How does an antibody hold on to a surface where acidic side chains lie among small hydrophobic patches? Carboxylates give up their water reluctantly and need polar partners in return, while nonpolar groups need a close fit. This site on the beta subunit of a C-deglycosylation enzyme from Micrococcales poses both problems. The structures and outcomes described here come from computer prediction rather than measurement, and real binding may differ.

The target sequence is: MLASQIIEPGTLVATNDRVSVSVRMPWYRSLPLSSLTGIALSIDGVDVPRESITWKTTDGGSYLLDELAPRHDKWWFVLDSARIEGDLPDLPHGTEYEVHVHIGLHIPYLPVGEGFITIEEQDKKTMEMQMAL

The starting antibody Fv is: VH: DVQLQESGPSLVKPSQTLSLTCSVTGDSKNSIRRSWIRKFPGNRLEYMGYVTLRQRTYYNPSLKSRISITRDTSKNQYYLDLNSVTTEDTATYYCANGGLDYWGQGTLVTVSA VL: DIVLTQSPATLSVTPGNSVSLSCRASQSVHFSLHWYQQKSHESPRLLIKYSKTLESGIPSRFSGSGSGTDFTLSINSVETEDFGMYFCQQSVSYPYTFGGGTKLEIK

Folding the sequences together gives this model.
């Protein structure tokens, strides 16, 4: 249920050799960015290199995945989309692609042992590449 | 439903160029990445590189000065050229999609005087 | 390059028993670790993507687990068709790298 609601339809964009898509929270409550334990994005089975992936917030913030752990001060709200963007050149417009997103989260208010309850969710949707704004 | 097939010589002399062709049939003729992988004697796999629809390439740094990967979309084929081969380049060569979900049957290339 | 170390190198098993194969990464690959099977005279076949997601058509006796640096492929009740080589592969960065393989053979 929540997995099928991660990828926002119609939000796949490629410009300047980068690809991006909008994602919604796969949990029923907002979480800080430090809760993100992992992200994978692929297009037609081809992974976007993890080191190139940025997480973009609606307020214009942009973070590499390795910069997220200390970001207790920035939040992914259940009503807001985030953009994940990374390097994947040569994606023609006007054709459909299969987008696969895998997101790992820990739930900071649900401790277990020395860590936290962790969730892993994925979503896969086929959509047309849109023109950049 | 995607099928990939390697072709080319099975024997190449040292210092020559190893040239292989991958022919692709089925629904993925416009796949966004076309890859080459090789398997050495002793089961070591090495990712060699890829080519895109618009001829953008990535090459494993271990091979960068010797490798060329090119693509002919109209024939649904792509190619591997490996220059200045030695006996250490003896391996089974595979073509594959970028996600490595579909592989060719592989072709053994022996480099020997 | 990210080094993937598989153990054991060879695993002998009687059909019907269960086995686990290990893959360890030299640095975190998070969940971008995939498993392949290669039988004699065949090309590699993708079994599991992203540590634990079975590919379409793969029997449910196969399962994967782990994240970060330590990963396991498990085969519950090994069948005679399962014998062959098993490789792990990381896709977190180029070049993609493979483990050295585990040979699963009949006892």
């Amino acid at each position: 249920m929540l997995a099928s609601q991660i990828i926002e339809p119609g939000t796949l964009v490629a410009t300047n050799d980068r690809v991006s898509v909008s994602v919604r929270m796969p949990w029923y409550r907002s979480l800080p960015l430090s809760s993100l334990t992992g992200i994978a994005l692929s297009i037609d089975g081809v992974d976007v290199p993890r080191e190139s992936i940025t997480w973009k917030t609606t307020d214009g913030g942009s973070y590499l995945l390795d910069e997220l752990a200390p970001r207790h001060d920035k939040w992914w709200f259940v009503l807001d989309s985030a953009r994940i963007e990374g390097d994947l050149p040569d994606l023609p417009h006007g054709t459909e692609y299969e987008v696969h997103v895998h997101i790992g989260l820990h739930i900071p208010y649900l401790p277990v042992g020395e860590g936290f309850i962790t969730i892993e969710e994925q979503d896969k949707k086929t959509m047309e590449m849109q023109m950049a704004l | 439903d995607v099928q990939l097939q390697e072709s080319g010589p099975s024997l190449v002399k040292p210092s020559q160029t190893l040239s292989l062709t991958c022919s692709v049939t089925g629904d993925s003729k416009n796949s966004i990445r076309r890859s080459w992988i090789r398997k050495f004697p002793g089961n070591r796999l090495e990712y060699m590189g890829y080519v895109t629809l618009r001829q953008r390439t990535y090459y494993n740094p271990s091979l960068k000065s010797r490798i060329s990967i090119t693509r002919d979309t109209s024939k649904n084929q792509y190619y591997l050229d490996l220059n200045s081969v030695t006996t250490e380049d003896t391996a089974t060569y595979y073509c594959a999609n970028g996600g490595l979900d579909y592989w060719g049957q592989g072709t053994l290339v022996t480099v020997s005087a | 390059d990210i080094v993937l170390t598989q153990s054991p190198a060879t695993l002998s098993v009687t059909p019907g028993n269960s086995v686990s194969l290990s893959c360890r990464a030299s640095q975190s690959v998070h969940f971008s670790l995939h498993w392949y099977q290669q039988k004699s005279h065949e090309s590699p076949r993708l079994l599991i993507k992203y540590s634990k997601t079975l590919e379409s058509g793969i029997p449910s006796r196969f399962s994967g687990s782990g994240s970060g640096t330590d990963f396991t492929l498990s085969i519950n009740s090994v069948e005679t068709e399962d014998f062959g080589m098993y490789f792990c592969q990381q896709s977190v960065s180029y070049p993609y790298t493979f483990g050295g393989g585990t040979k699963l053979e009949i006892k």

Binder residues are marked HC (heavy chain) or LC (light chain), and unmarked residues belong to the target. Numbering runs sequentially along each chain. At the start, the HC meets the target's loops around V46 and D90. The LC covers D47, R50 and the strands carrying A40, H102 and E120.

The first design mutates Q to G at HC position 55, in CDR-H2, where the glutamine makes no lasting contact with the target. Binding-wise, the variant is predicted to be improved, and it becomes the running best. The glycine only grazes D90, so contacts do not explain the gain. Glycine allows unusual backbone angles, which may help the loop settle around that aspartate.

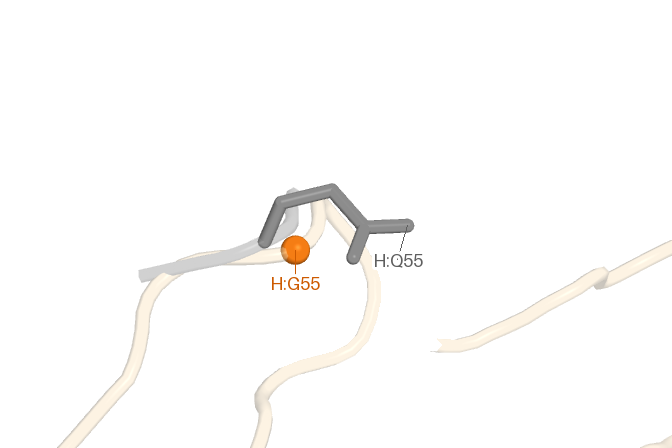
HC Q55G, with no target residue near enough to draw; in the close-ups, old side chains are gray, new ones orange and target residues blue. These views use one predicted model apiece and draw its polar contacts as dashes; a bond that most other predictions lack is treated as absent in the text.

In the same loop, L to I at HC position 53 alters a residue that rests against P92 and hydrogen-bonds to D90 through its backbone. Against the target, this design is predicted to perform on par with the running best, and leucine stays. Isoleucine keeps both interactions, although LC Y50 slips off H102. Either aliphatic shape seems adequate beside the proline ring.

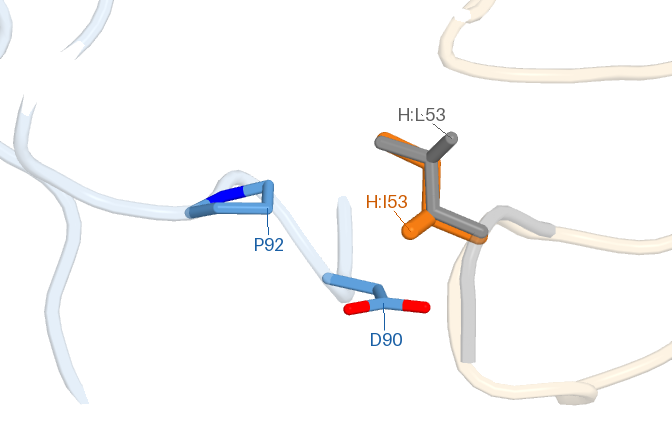
HC L53I beside target D90 and P92.

The next mutation is K to A at LC position 52, a CDR-L2 residue that forms a salt bridge with E120. A quick pass through the prediction suggests that it hurts binding, so lysine is retained. Alanine makes no stable contact, and the backbone hydrogen bond between LC V92 and R50 disappears, while LC T53 gains packing on Q122. The likely cost is the loss of a positive partner for the glutamate.

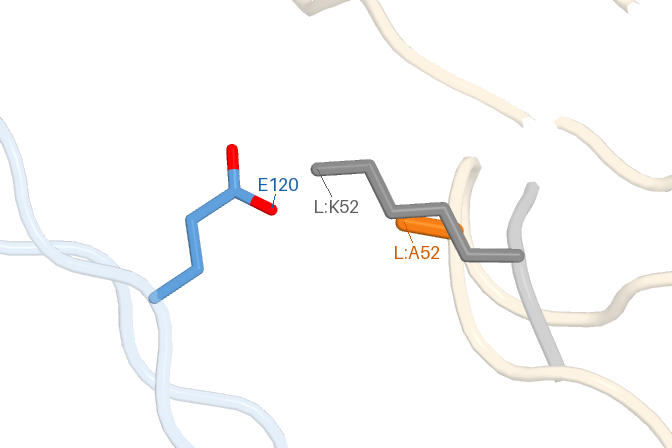
LC K52A and target E120.

Also in CDR-L2, Y to K at LC position 50 replaces a ring that lies against D47, H100 and H102 and hydrogen-bonds to S42 and D47. For this variant, modelled binding deteriorates sharply, and the mutation is dropped. Lysine makes a salt bridge with D47, touches H100 and gains a backbone hydrogen bond to Q122, but lets go of S42 and H102. Elsewhere, HC K29 loses its salt bridge with D44, LC S91 its packing on D47, and LC V92 its backbone bond to R50. A new charge pair apparently cannot replace a broad, rigid ring.

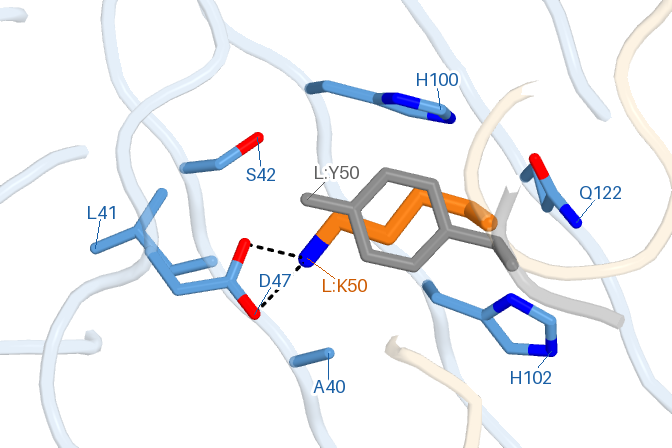
LC Y50K among target residues including S42, D47, H100, H102 and Q122.

Further along, T to N at LC position 53 changes a hydrogen-bonding partner of Q122. This form of the binder is expected to grip the target more tightly, and it becomes the running best. Asparagine preserves the bond, and LC S67 gains one to E120. The longer amide may meet the glutamine at a more comfortable distance, letting the nearby surface adjust.

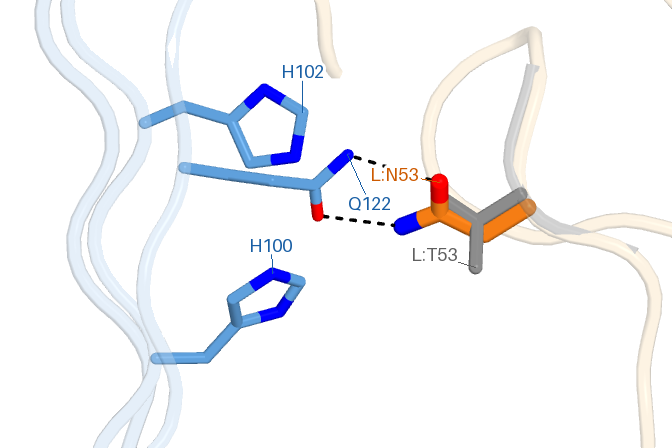
LC T53N with target H100, H102 and Q122.

Back in CDR-H2, R to K at HC position 54 alters a residue that engages D90 through packing, a salt bridge and a backbone hydrogen bond. Binding-wise, the prediction is essentially unchanged, and arginine remains. Lysine keeps only the packing, and the backbone bond from HC L53 to D90 also goes. That these losses cost so little suggests that this salt bridge is dispensable.

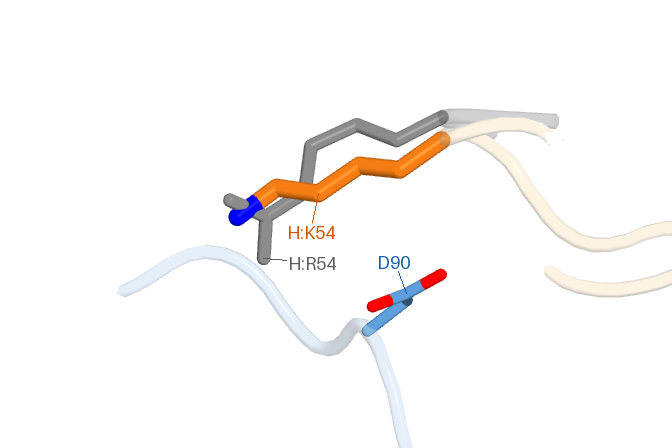
HC R54K next to target D90.

Another design mutates R to N at HC position 54, removing the charge from that same contact with D90. Against the target, it is computed to perform about as well as the running best, which stays in place. Asparagine hydrogen-bonds to D90 and rests against it. HC R56 also packs there, while HC L53 loses its backbone bond. A neutral polar group seems sufficient, perhaps because the aspartate has other partners.

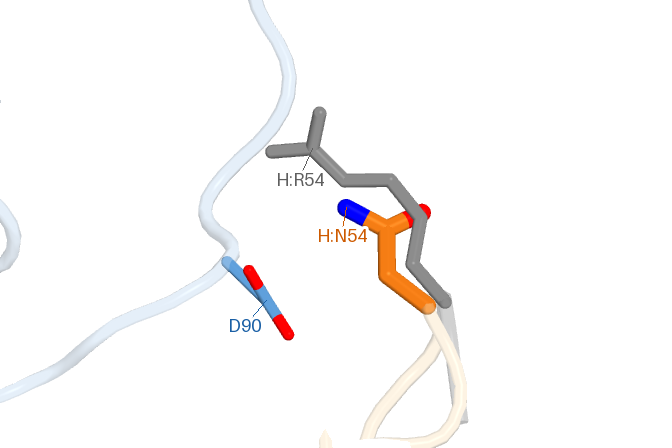
HC R54N next to target D90.

One of those partners is changed by T to R at HC position 52, where threonine sits against D90 and hydrogen-bonds to it. A first look at the prediction says that this badly hurts binding, and it is not kept. The variant has no reliable bound arrangement, so its contacts cannot be read. Arginine complements aspartate in charge, but is plausibly too large for the space a threonine fills.

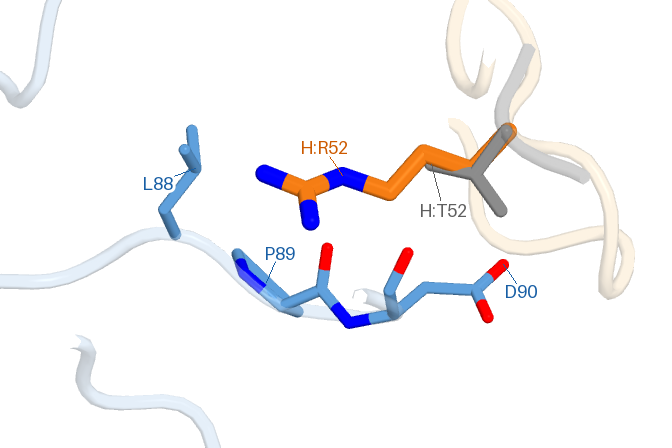
HC T52R, superimposed on the earlier design's pose, with target L88, P89 and D90.

The next design pairs R to F at HC position 54 with Y to F at LC position 96. The arginine is bonded to D90, while the CDR-L3 tyrosine only brushes D47. For this variant, predicted binding deteriorates greatly, and neither mutation is carried forward. No dependable complex emerges. Each mutation removes a polar group near an aspartate, so either or both could be responsible.

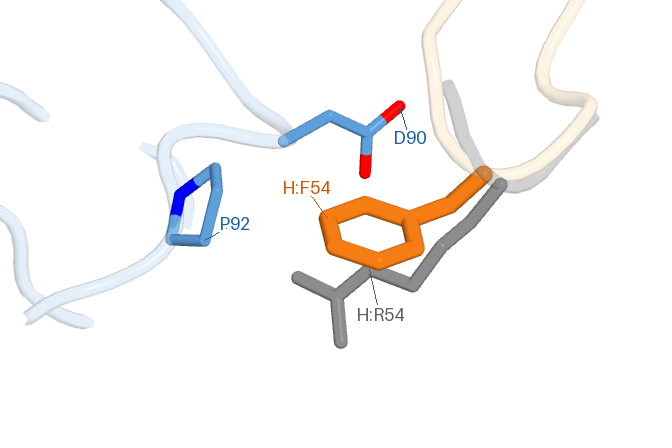
HC R54F with target D90 and P92.

In CDR-L1, F to M at LC position 31 replaces a ring spread across G38, H102, I103, G104 and E120. This form is predicted to grip the target far less tightly, so phenylalanine stays. Methionine reaches only H102 and E120, and the hydrogen bonds from LC S67 to E120 and from LC V92 to R50 are lost. Glycines leave a strand's backbone exposed, and a flat ring probably covers such a surface better than a flexible chain.

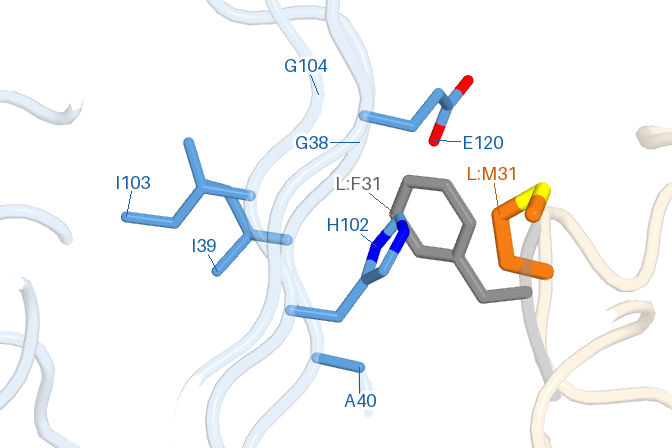
LC F31M over target G38, I39, A40, H102, I103, G104 and E120.

Another design combines T to S at HC position 52 with S to V at LC position 32. The threonine packs against and hydrogen-bonds to D90, and the CDR-L1 serine hydrogen-bonds to D47. Binding-wise, the variant is modelled as improved, and both mutations enter the running best. HC S52 preserves the D90 contacts, whereas LC V32 only skims A40 and D47. HC I32 gains packing on D44 and Y97, and HC R54 on P92, while hydrogen bonds from LC K49, LC Y50 and LC S67 to G45, S42 and E120, respectively, disappear. The binder may be settling more closely on its HC side, but neither mutation can be credited alone.

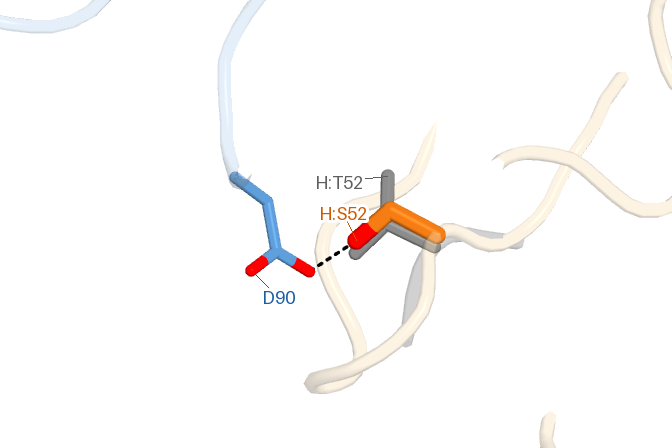
HC T52S beside target D90.

Next come L to F at HC position 53 and Y to W at LC position 50. The leucine touches P92 and makes a backbone bond to D90, while the tyrosine lies against D47 and H100 and hydrogen-bonds to D47. Against the target, this design is expected to perform worse than the running best, and both mutations are discarded. Tryptophan keeps the D47 bond and extends over A40, L41, S42, V101 and H102, and LC K49 gains bonds to G45 and D47. However, HC F53 keeps only the P92 contact, and LC Y94 leaves P49. One or both larger rings may disturb the fit, despite the broader contact.

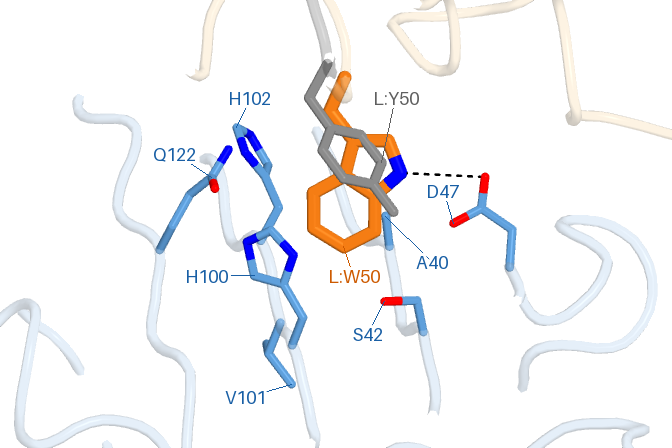
LC Y50W among target residues including A40, S42, D47, H100 and H102.

A further design mutates I to L at HC position 32 and G to L at HC position 99. The CDR-H1 isoleucine nestles among I43, D44, V46, L91 and Y97, and the CDR-H3 glycine lightly touches G45 and V46. On a quick pass, the pair is predicted to hurt binding severely, and it is set aside. The binder's placement becomes too uncertain to interpret. A leucine in place of glycine could crowd the target loop, or altered branching could spoil the hydrophobic fit; this design cannot separate the two.

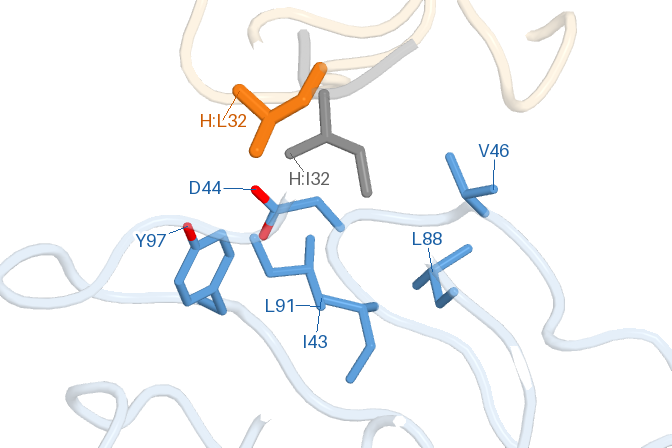
HC I32L, superimposed on the earlier design's pose, with target I43, D44, V46, L88, L91 and Y97.

In CDR-L3, S to N at LC position 91 changes a residue that sits against D47 and hydrogen-bonds to it. For this variant, computed binding deteriorates, and serine is kept. Asparagine makes the same contacts, and HC R56 gains packing on D90, so the contacts offer no clear explanation. The larger amide may fit less easily beside the aspartate.

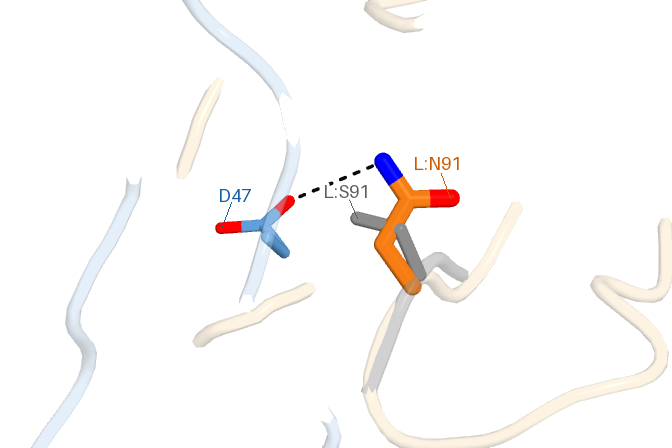
LC S91N beside target D47.

The best design overall carries HC T52S, HC Q55G, LC S32V and LC T53N. It is predicted to bind far better than the starting antibody, with a confidently modelled interface.

Its sequence is: VH: DVQLQESGPSLVKPSQTLSLTCSVTGDSKNSIRRSWIRKFPGNRLEYMGYVSLRGRTYYNPSLKSRISITRDTSKNQYYLDLNSVTTEDTATYYCANGGLDYWGQGTLVTVSA VL: DIVLTQSPATLSVTPGNSVSLSCRASQSVHFVLHWYQQKSHESPRLLIKYSKNLESGIPSRFSGSGSGTDFTLSINSVETEDFGMYFCQQSVSYPYTFGGGTKLEIK

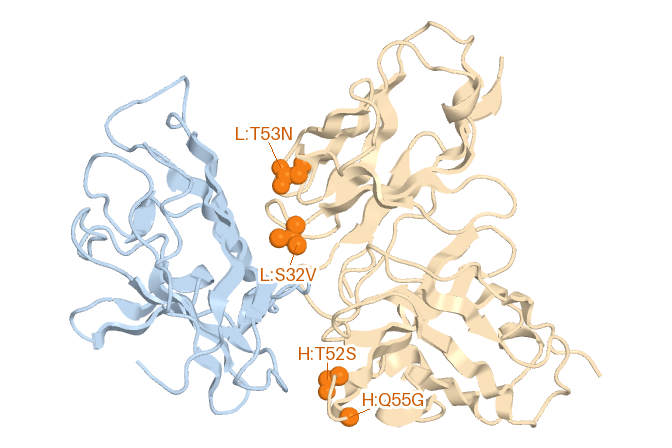
The final complex, with the target pale blue, the binder pale orange and side chains that differ from the start as orange spheres.

The predictions favor small hydroxyl side chains against the two central aspartates, with HC S52 at D90 and LC S91 at D47. They favor aromatic rings on the strands, with LC F31 over G38 and H102 and LC Y50 over H100 and D47. E120 is best met by a positive residue at LC position 52, and Q122 by an amide at LC position 53. In CDR-H2, glycine is preferred at HC position 55, leucine or isoleucine suits HC position 53, and HC position 54 accepts arginine, lysine or asparagine. HC I32 covers the hydrophobic patch of I43, V46 and L91, though its role is never tested alone.

The predictions argue against trading those rings for flexible chains, enlarging the small residues beside the aspartates, or adding positive charge simply because an acid is near. On this surface, a charge appears useful only where its side chain also fits.